Target: regulatory protein zeste from Rhipicephalus sanguineus

Target sequence: MAEGASTSGTRGPRVSEGQREIVLAFMEEHPQLVSRAVELGPHFTVADRRRLWQQLADALNAEGPAQKRVDMWQEWWRKAVHDARHDAAAVAEVQR

Starting nanobody binder, numbered sequentially along the chain: EVQLVESGGGLVQAGGSLRLSCVASGIDISSNVLAWYRQPPGNERDWVATIGRSGTAYADSVKGRFTVSRDNAKNTLYLQMNSLEPEDTATYYCWDIKRHIWGQGTLVTVSS

The predicted pose of the binder on its target:
């Protein structure tokens, strides 16, 4: 008897290059999402940030293959930014 | 060059329907995430709907009334708008998210 359905464990989809491109383009359109809170004006609220993240998560899930709840997309983004800063610092250290 | 051209806007009474079209050139819409946004008079652009390879998503204010779809053979994105309300009055834009390309917009006016 063959298993017809995929499992999410070993075949869980990775965030694709296309999905990464969507994130970068969305952040360019909505720079408020990458700004520190102190740099934002009073008209950009917590609710505005939540709404934009929901829009981004919906676009990413509509594209696929990765599917995540909005909080998991936010976590993914935080890690991606953190990793990029550490990679840049490591490269500068080696080239010293 | 990539272009997106919206059409199908117009004046409609509340409760009516319209179908908007967004014709793409220079890209293959079947492989891109495309979105509809709208800009009400005097306001910022608001997200309406998104279509990608895995499905669709809608703003809460339009769920059940609006349907996004595409015809890959015609390289065209559609927005079917039913049960229109005066609050739906806006200029509607299609947006290629990855390429950061917007169309020129098509005006929808919903009269009470």
């Amino acid at each position: 008897m063959a298993e017809g359905a995929s499992t999410s464990g070993t075949r869980g989809p990775r965030v694709s290059e296309g999905q990464r491109e969507i994130v970068l383009a969305f952040m360019e359109e909505h720079p408020q999402l990458v700004s520190r809170a102190v740099e934002l004006g009073p008209h950009f609220t917590v609710a505005d940030r939540r709404r934009l993240w929901q829009q981004l998560a919906d676009a990413l899930n509509a594209e696929g293959p990765a599917q995540k709840r909005v909080d998991m997309w936010q976590e993914w983004w935080r890690k991606a930014v953190h990793d990029a800063r550490h990679d840049a610092a490591a490269v500068a250290e080696v080239q010293r | 060059e990539v272009q997106l051209v919206e059409s199908g806007g117009g004046l409609v009474q509340a409760g009516g329907s319209l179908r908007l079209s967004c014709v793409a050139s220079g890209i293959d819409i079947s492989s891109n995430v495309l979105a509809w946004y709208r800009q009400p008079p005097g306001n910022e652009r608001d997200w309406v709907a998104t279509i990608g390879r895995s499905g669709t998503a809608y703003a809460d204010s339009v769920k059940g009334r609006f349907t996004v779809s595409r015809d890959n053979a015609k390289n065209t994105l559609y927005l079917q708008m039913n049960s229109l309300e005066p609050e739906d009055t806006a200029t509607y834009y299609c947006w290629d998210i990855k390429r950061h390309i917007w169309g020129q917009g098509t005006l929808v006016t919903v009269s009470s």

All structures and effects on binding here are a prediction model's estimates, presumably reasonable but not measured.

## Variant 1

With Ile51→Trp, Thr56→Ser and Lys98→Tyr, does the binder still hold the target as well as before?

Prediction: No, it is expected to hold less well. In the starting design, binder Lys98 rests against target Gly18 and Glu21, while binder Ile51 and Thr56 make little or no contact. The variant cannot be placed reliably, and no single mutation can be blamed. The starting design remains the reference, the design that each variant builds on.

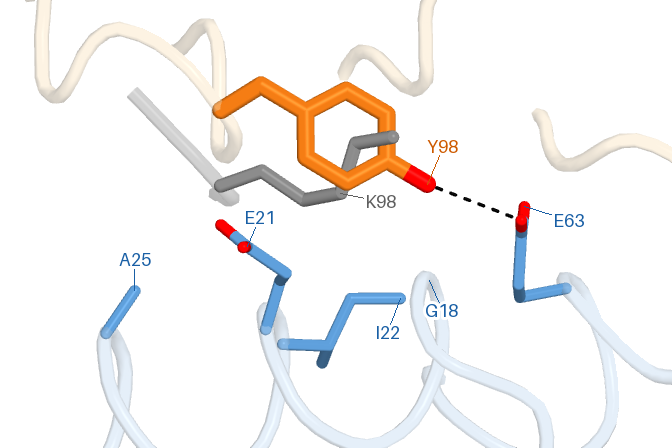
Lys98→Tyr, with the old side chain gray, the new one orange, and target residues including Gly18, Glu21 and Ile22 blue. Throughout, dashed lines are the polar contacts of just the one model drawn; the text goes by what most predictions agree on, which may be fewer bonds.

## Variant 2

Suppose the binder carries Asn32→His. Would that be an upgrade?

Prediction: No, more of a wash. Neither side chain at this CDR1 position keeps in contact with the target, which probably explains the similar result. Binder Lys98 loses touch with target Gly18 at no evident cost. The reference keeps Asn32.

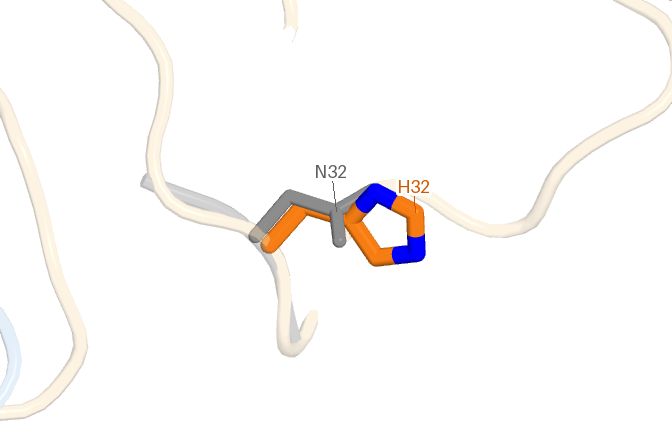
Asn32→His, with no target residue near enough to draw.

## Variant 3

Does Lys98→Met help or harm binding?

Prediction: It harms modelled binding. Methionine is about as long as lysine but uncharged, and the variant has no dependable pose. A positive charge beside target Glu21 seems useful, and the reference keeps Lys98.

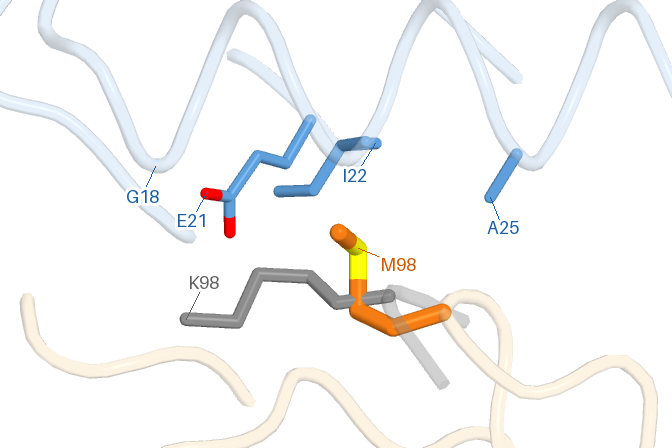
Lys98→Met beside target Gly18, Glu21, Ile22 and Ala25.

## Variant 4

Could Ser31→Tyr, Arg53→Tyr and Ile97→Thr give a tighter hold?

Prediction: No, a far looser hold is expected. Binder Ser31 has no stable contact, but Arg53 forms a salt bridge with target Glu63, and Ile97 leans on target Ile22. Removing the charge and making a hydrophobic contact more polar could each explain why no clear pose emerges. The reference stands.

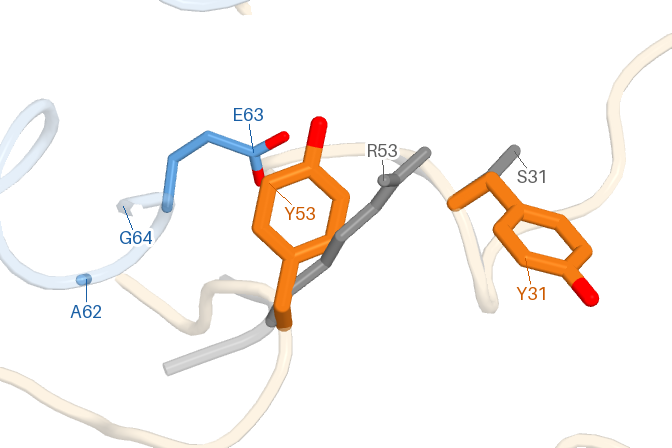
Arg53→Tyr and Ser31→Tyr overlaid on the reference pose, with target Ala62, Glu63 and Gly64.

## Variant 5

How do Ser54→Arg, Arg99→Asn and His100→Arg affect the bound state?

Prediction: The modelled bound state is stabilised. Binder His100 only grazes the target, whereas the longer, positive Arg100 forms salt bridges with target Glu21 and Glu28. Binder position 54 trades a hydrogen bond to the backbone of target Glu63 for packing against Glu63 and Pro65, and position 99 has no lasting contact either way. The salt bridges are a plausible cause, though not isolated. All three mutations enter the reference.

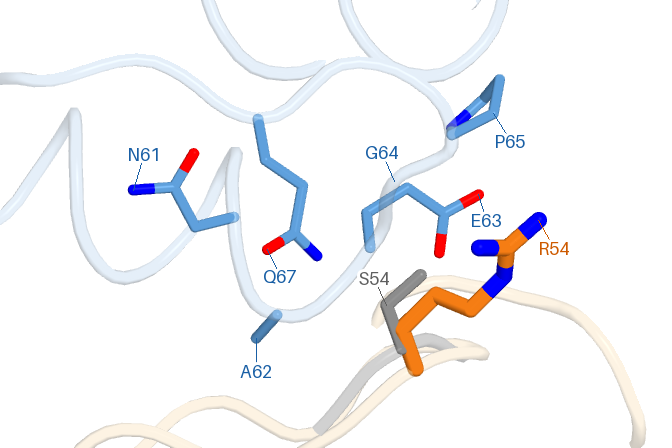
Ser54→Arg beside target Ala62, Glu63 and Pro65.

## Variant 6

With Gly52→Phe, Arg53→Ser and Arg100→Phe, does the binder hold on as well as before?

Prediction: No, its computed hold is far weaker. The arginines that pair with target Glu63, Glu21 and Glu28 are gone, and a bulky ring replaces a glycine lying close to target Ala62. Any of these could contribute, and the variant's placement is uncertain. None is kept.

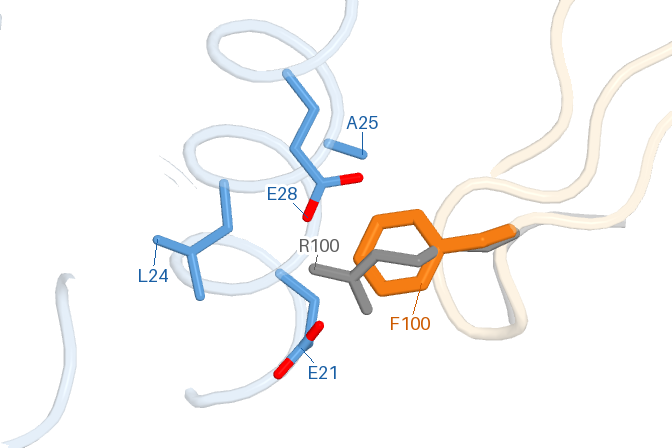
Arg100→Phe overlaid on the reference pose, with target Glu21, Ala25 and Glu28.

## Variant 7

Would swapping in Arg54→Glu be an upgrade for binding?

Prediction: Yes, a computed upgrade. Binder Glu54 keeps the backbone hydrogen bond with target Ala62, lies against target Glu63 and Gly64, and adds a hydrogen bond to target Gln67. A carboxylate suits that glutamine's amide, which may explain the gain. Other contacts also appear, including a hydrogen bond from binder Trp102 to target Glu29. Glu54 joins the reference.

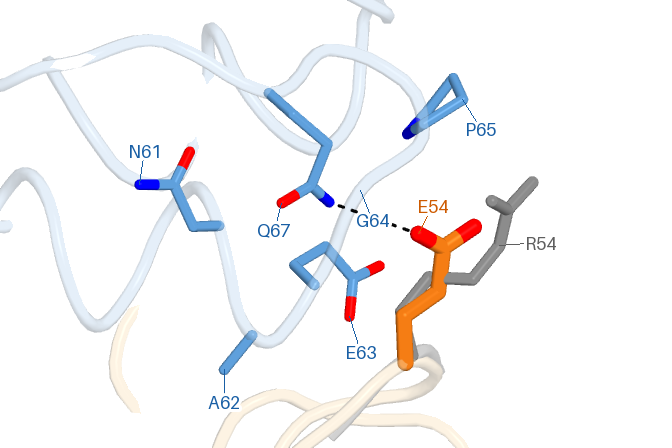
Arg54→Glu beside target Glu63, Gly64 and Gln67.

## Variant 8

Do Gly55→Lys and Lys98→Arg help or harm binding?

Prediction: They help modelled binding. Binder Lys55 retains glycine's backbone bond with target Ala62, adding packing against target Asn61 and Ala62 and a hydrogen bond to Gln67. Binder Arg98 lies along target Gly18, Glu21 and Ile22, and its broad charged tip reaches target Glu63 for a salt bridge. Either mutation could drive the gain, and both enter the reference.

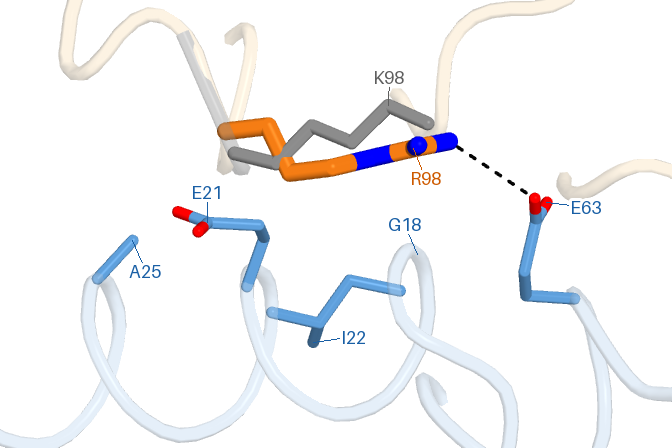
Lys98→Arg among target Gly18, Glu21, Ile22 and Glu63.

## Variant 9

Could Val33→Arg and Glu54→Met tighten the hold?

Prediction: No, the expected hold stays similar. Binder Arg33 gains salt bridges with target Glu21 and Glu63, but binder Arg53 loses its own with Glu63. Met54 cannot keep the hydrogen bond to target Gln67, and binder Tyr37 loses its bond to target Gln55. Gains and losses seem to cancel, and the reference is unchanged.

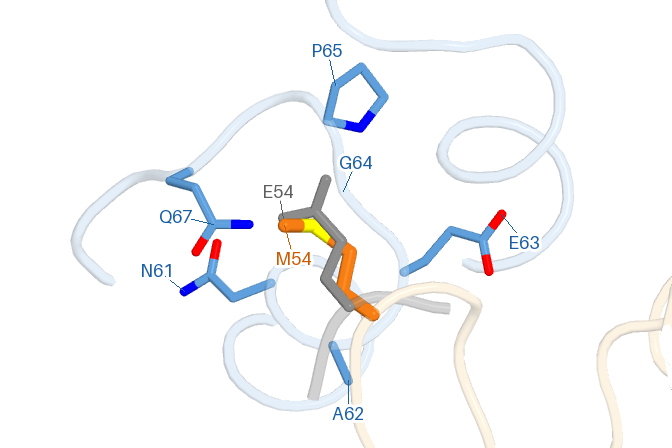
Glu54→Met beside target Glu63, Gly64 and Gln67.

## Variant 10

What is the impact of Ile97→Val and Arg98→Asn on the bound state?

Prediction: It is strongly destabilised in the model. Binder Val97 still meets target Ile22, but the short, neutral Asn98 only brushes target Gly18 and Ile22 and has no salt bridge with Glu63. That points to position 98, although the smaller valine may also matter. Neither is kept.

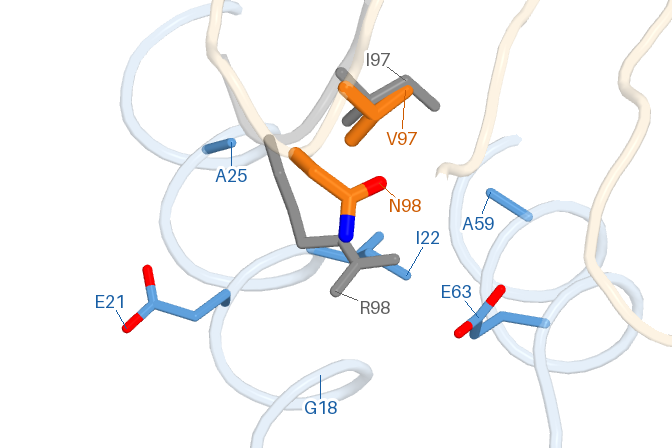
Arg98→Asn and Ile97→Val near target Gly18, Glu21, Ile22 and Glu63.

## Variant 11

Does a binder with Arg53→Lys, Glu54→Arg and Ile97→Met hold on as well as the reference?

Prediction: No, it is expected to hold far less well. The mutations alter the binder's partners for target Glu63, Gln67 and Ile22 at once. With no trustworthy pose, the contacts cannot apportion the loss. The reference stands.

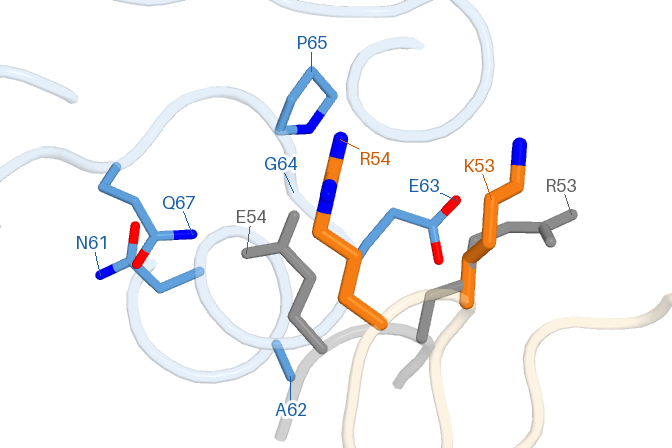
Glu54→Arg and Arg53→Lys near target Ala62, Glu63 and Gln67.

## Variant 12

Suppose Arg53→Lys comes with Ile97→Ser. Is that an upgrade?

Prediction: No, a large computed downgrade. Lysine keeps the charge facing target Glu63 but not arginine's shape, and serine offers target Ile22 little hydrophobic surface. Either could be why the binder finds no settled position. Both are dropped.

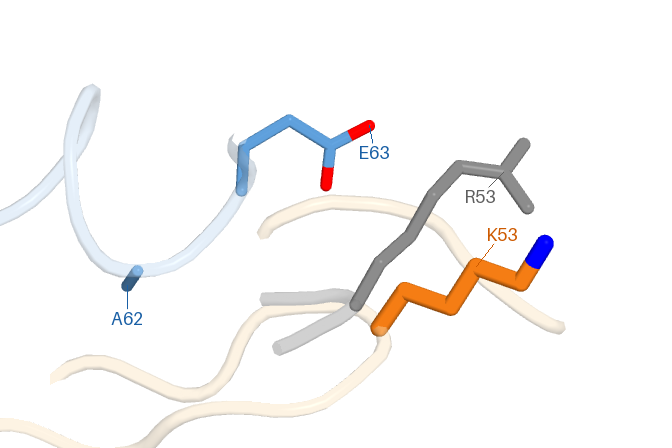
Arg53→Lys overlaid on the reference pose, with target Ala62 and Glu63.

## Variant 13

Does Glu54→Arg alone help or harm binding?

Prediction: It greatly harms modelled binding. The backbone bond with target Ala62 survives, but the contacts with target Gly64 and Gln67 disappear, mirroring variant 7. Arginine also now sits between binder Arg53 and Lys55, where crowded positive charge may add to the cost. The reference keeps Glu54.

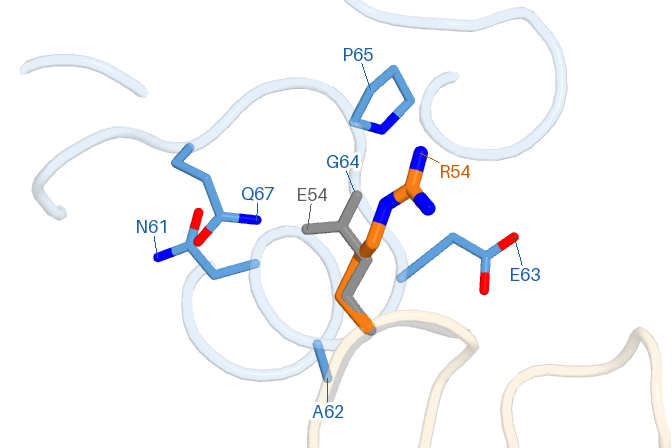
Glu54→Arg beside target Ala62, Gly64 and Gln67.

## Variant 14

Could Val33→Pro give the binder a tighter hold?

Prediction: No, a looser hold is expected. Proline touches target Ile22 and Glu63 as valine does, but binder Arg98 slips off target Gly18 and Ile22, and binder Tyr37 loses its bond to target Gln55. Proline's constrained backbone may shift the surrounding residues. Val33 stays.

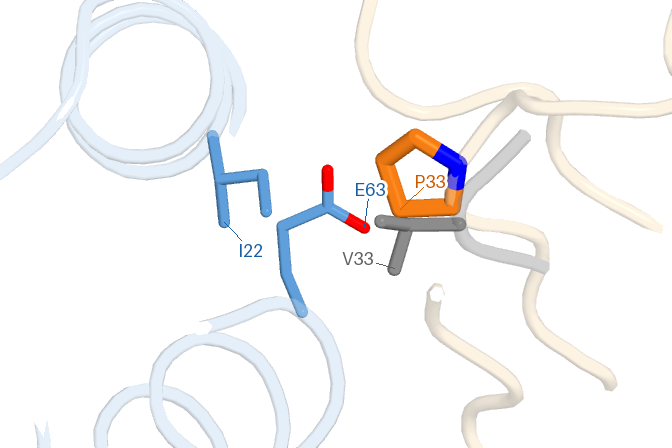
Val33→Pro beside target Ile22 and Glu63.

## Variant 15

How would you characterise the effect of Thr50→Ser, Arg53→Tyr and Ala57→Asp on the bound state?

Prediction: The modelled bound state is greatly destabilised. No convincing pose forms, so the old contacts are the only guide. Serine offers less to target Ala59, tyrosine cannot form a salt bridge with target Glu63, and aspartate may repel target Asp58. The reference is unchanged.

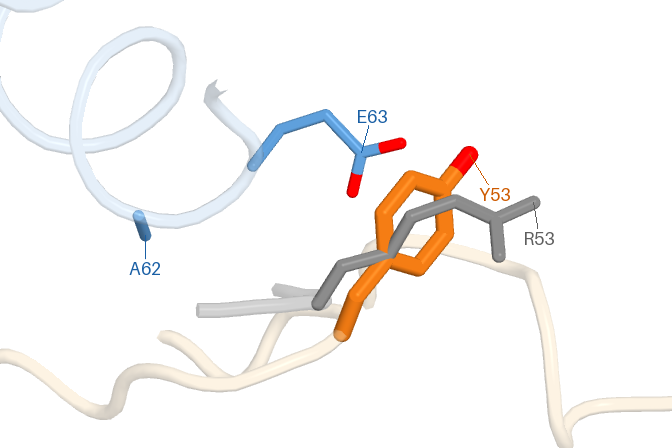
Arg53→Tyr overlaid on the reference pose, with target Ala62 and Glu63.

## Variant 16

With Thr50→Ile, Gly52→Phe and Lys55→Arg, does the binder hold on as well as before?

Prediction: No, its computed hold is much weaker. All three add bulk where CDR2 meets the target around Ala59 and Ala62. Crowding is plausible, but the pose is too uncertain to confirm it. None is carried forward.

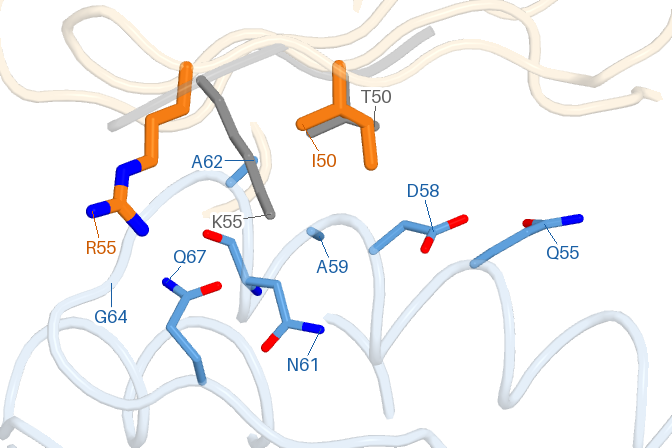
Lys55→Arg and Thr50→Ile near target Ala59, Asn61, Ala62 and Gln67.

## Variant 17

Would Glu54→Asn with Arg100→Gln be an upgrade?

Prediction: No, a steep downgrade in modelled binding. In the reference, Glu54 bonds to target Gln67, while Arg100 rests on target Ala25 and pairs with Glu28. Neutral amides remove that salt bridge and may weaken the hydrogen bond, though no reliable pose shows this. The reference stands.

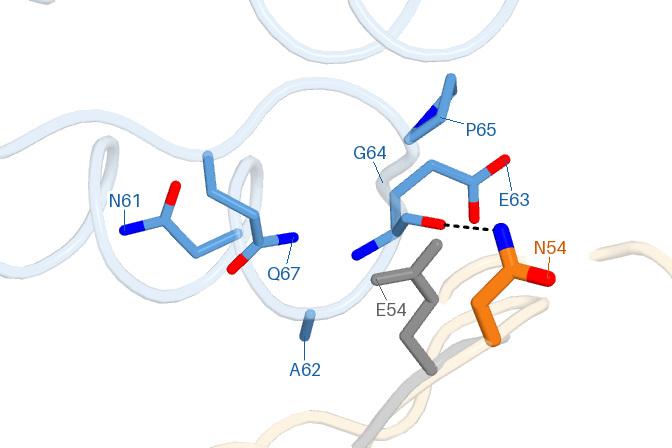
Glu54→Asn beside target Glu63, Gly64 and Gln67.

## Variant 18

Do Ile97→Leu and Arg100→Gln help or harm binding?

Prediction: They are expected to harm it severely. The binder again lacks a charged partner for target Glu28 and cannot be placed with confidence. Arg100→Gln is shared with variant 17, making it a suspect, but leucine's different branching may also fit target Ile22 poorly. Neither is kept.

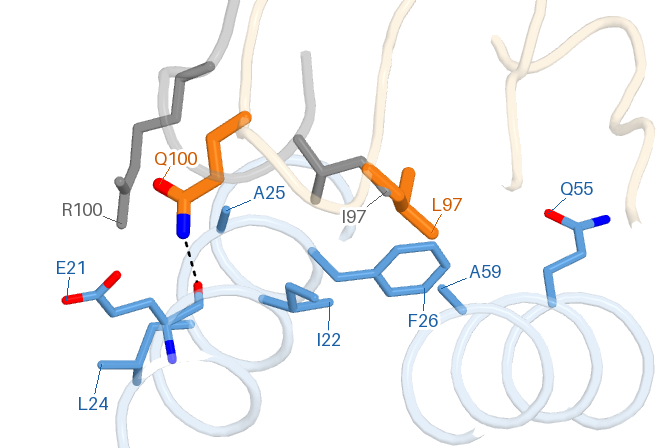
Arg100→Gln and Ile97→Leu near target Glu21, Ile22 and Ala25.

## What the target wants

The best design is variant 8, which differs from the start by Ser54→Glu, Gly55→Lys, Lys98→Arg, Arg99→Asn and His100→Arg. It is predicted to bind far better than the starting design, with moderate confidence in its interface.

Final sequence: EVQLVESGGGLVQAGGSLRLSCVASGIDISSNVLAWYRQPPGNERDWVATIGREKTAYADSVKGRFTVSRDNAKNTLYLQMNSLEPEDTATYYCWDIRNRIWGQGTLVTVSS

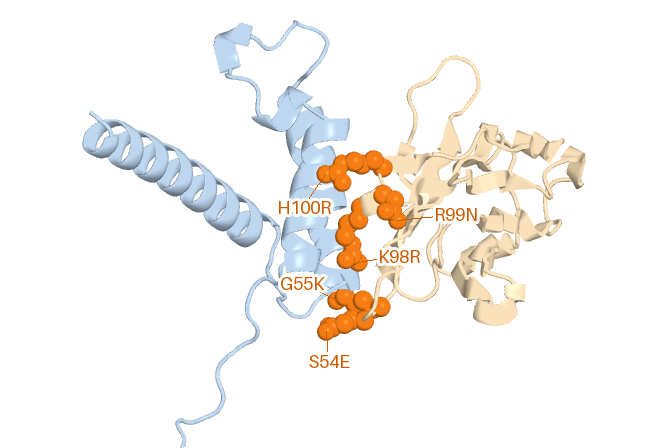
The final complex, with the target pale blue, the binder pale orange and side chains that differ from the start as orange spheres.

The predictions favor arginines facing the target's acidic helices: binder Arg53 and Arg98 at target Glu63, and binder Arg100 at target Glu28. These arginines change only alongside other mutations, so their separate worth is inferred. Positive charge does not suit every site: at binder position 54, glutamate, which bonds to target Gln67, beats arginine in both direct comparisons.

The favored interface also has the backbone of binder residues 53 to 55 bonded to target Ala62, with Lys55 reaching target Gln67. Hydrophobic binder Val33 and Ile97 cover target Ile22. Binder Trp47, Trp95 and Trp102 supply further packing, though no variant tests them.

The predictions argue against neutral replacements for the interface arginines and against proline at binder position 33. More tentatively, they favor keeping binder Ile97 and avoiding bulk at position 52 or an acid at position 57, opposite target Asp58.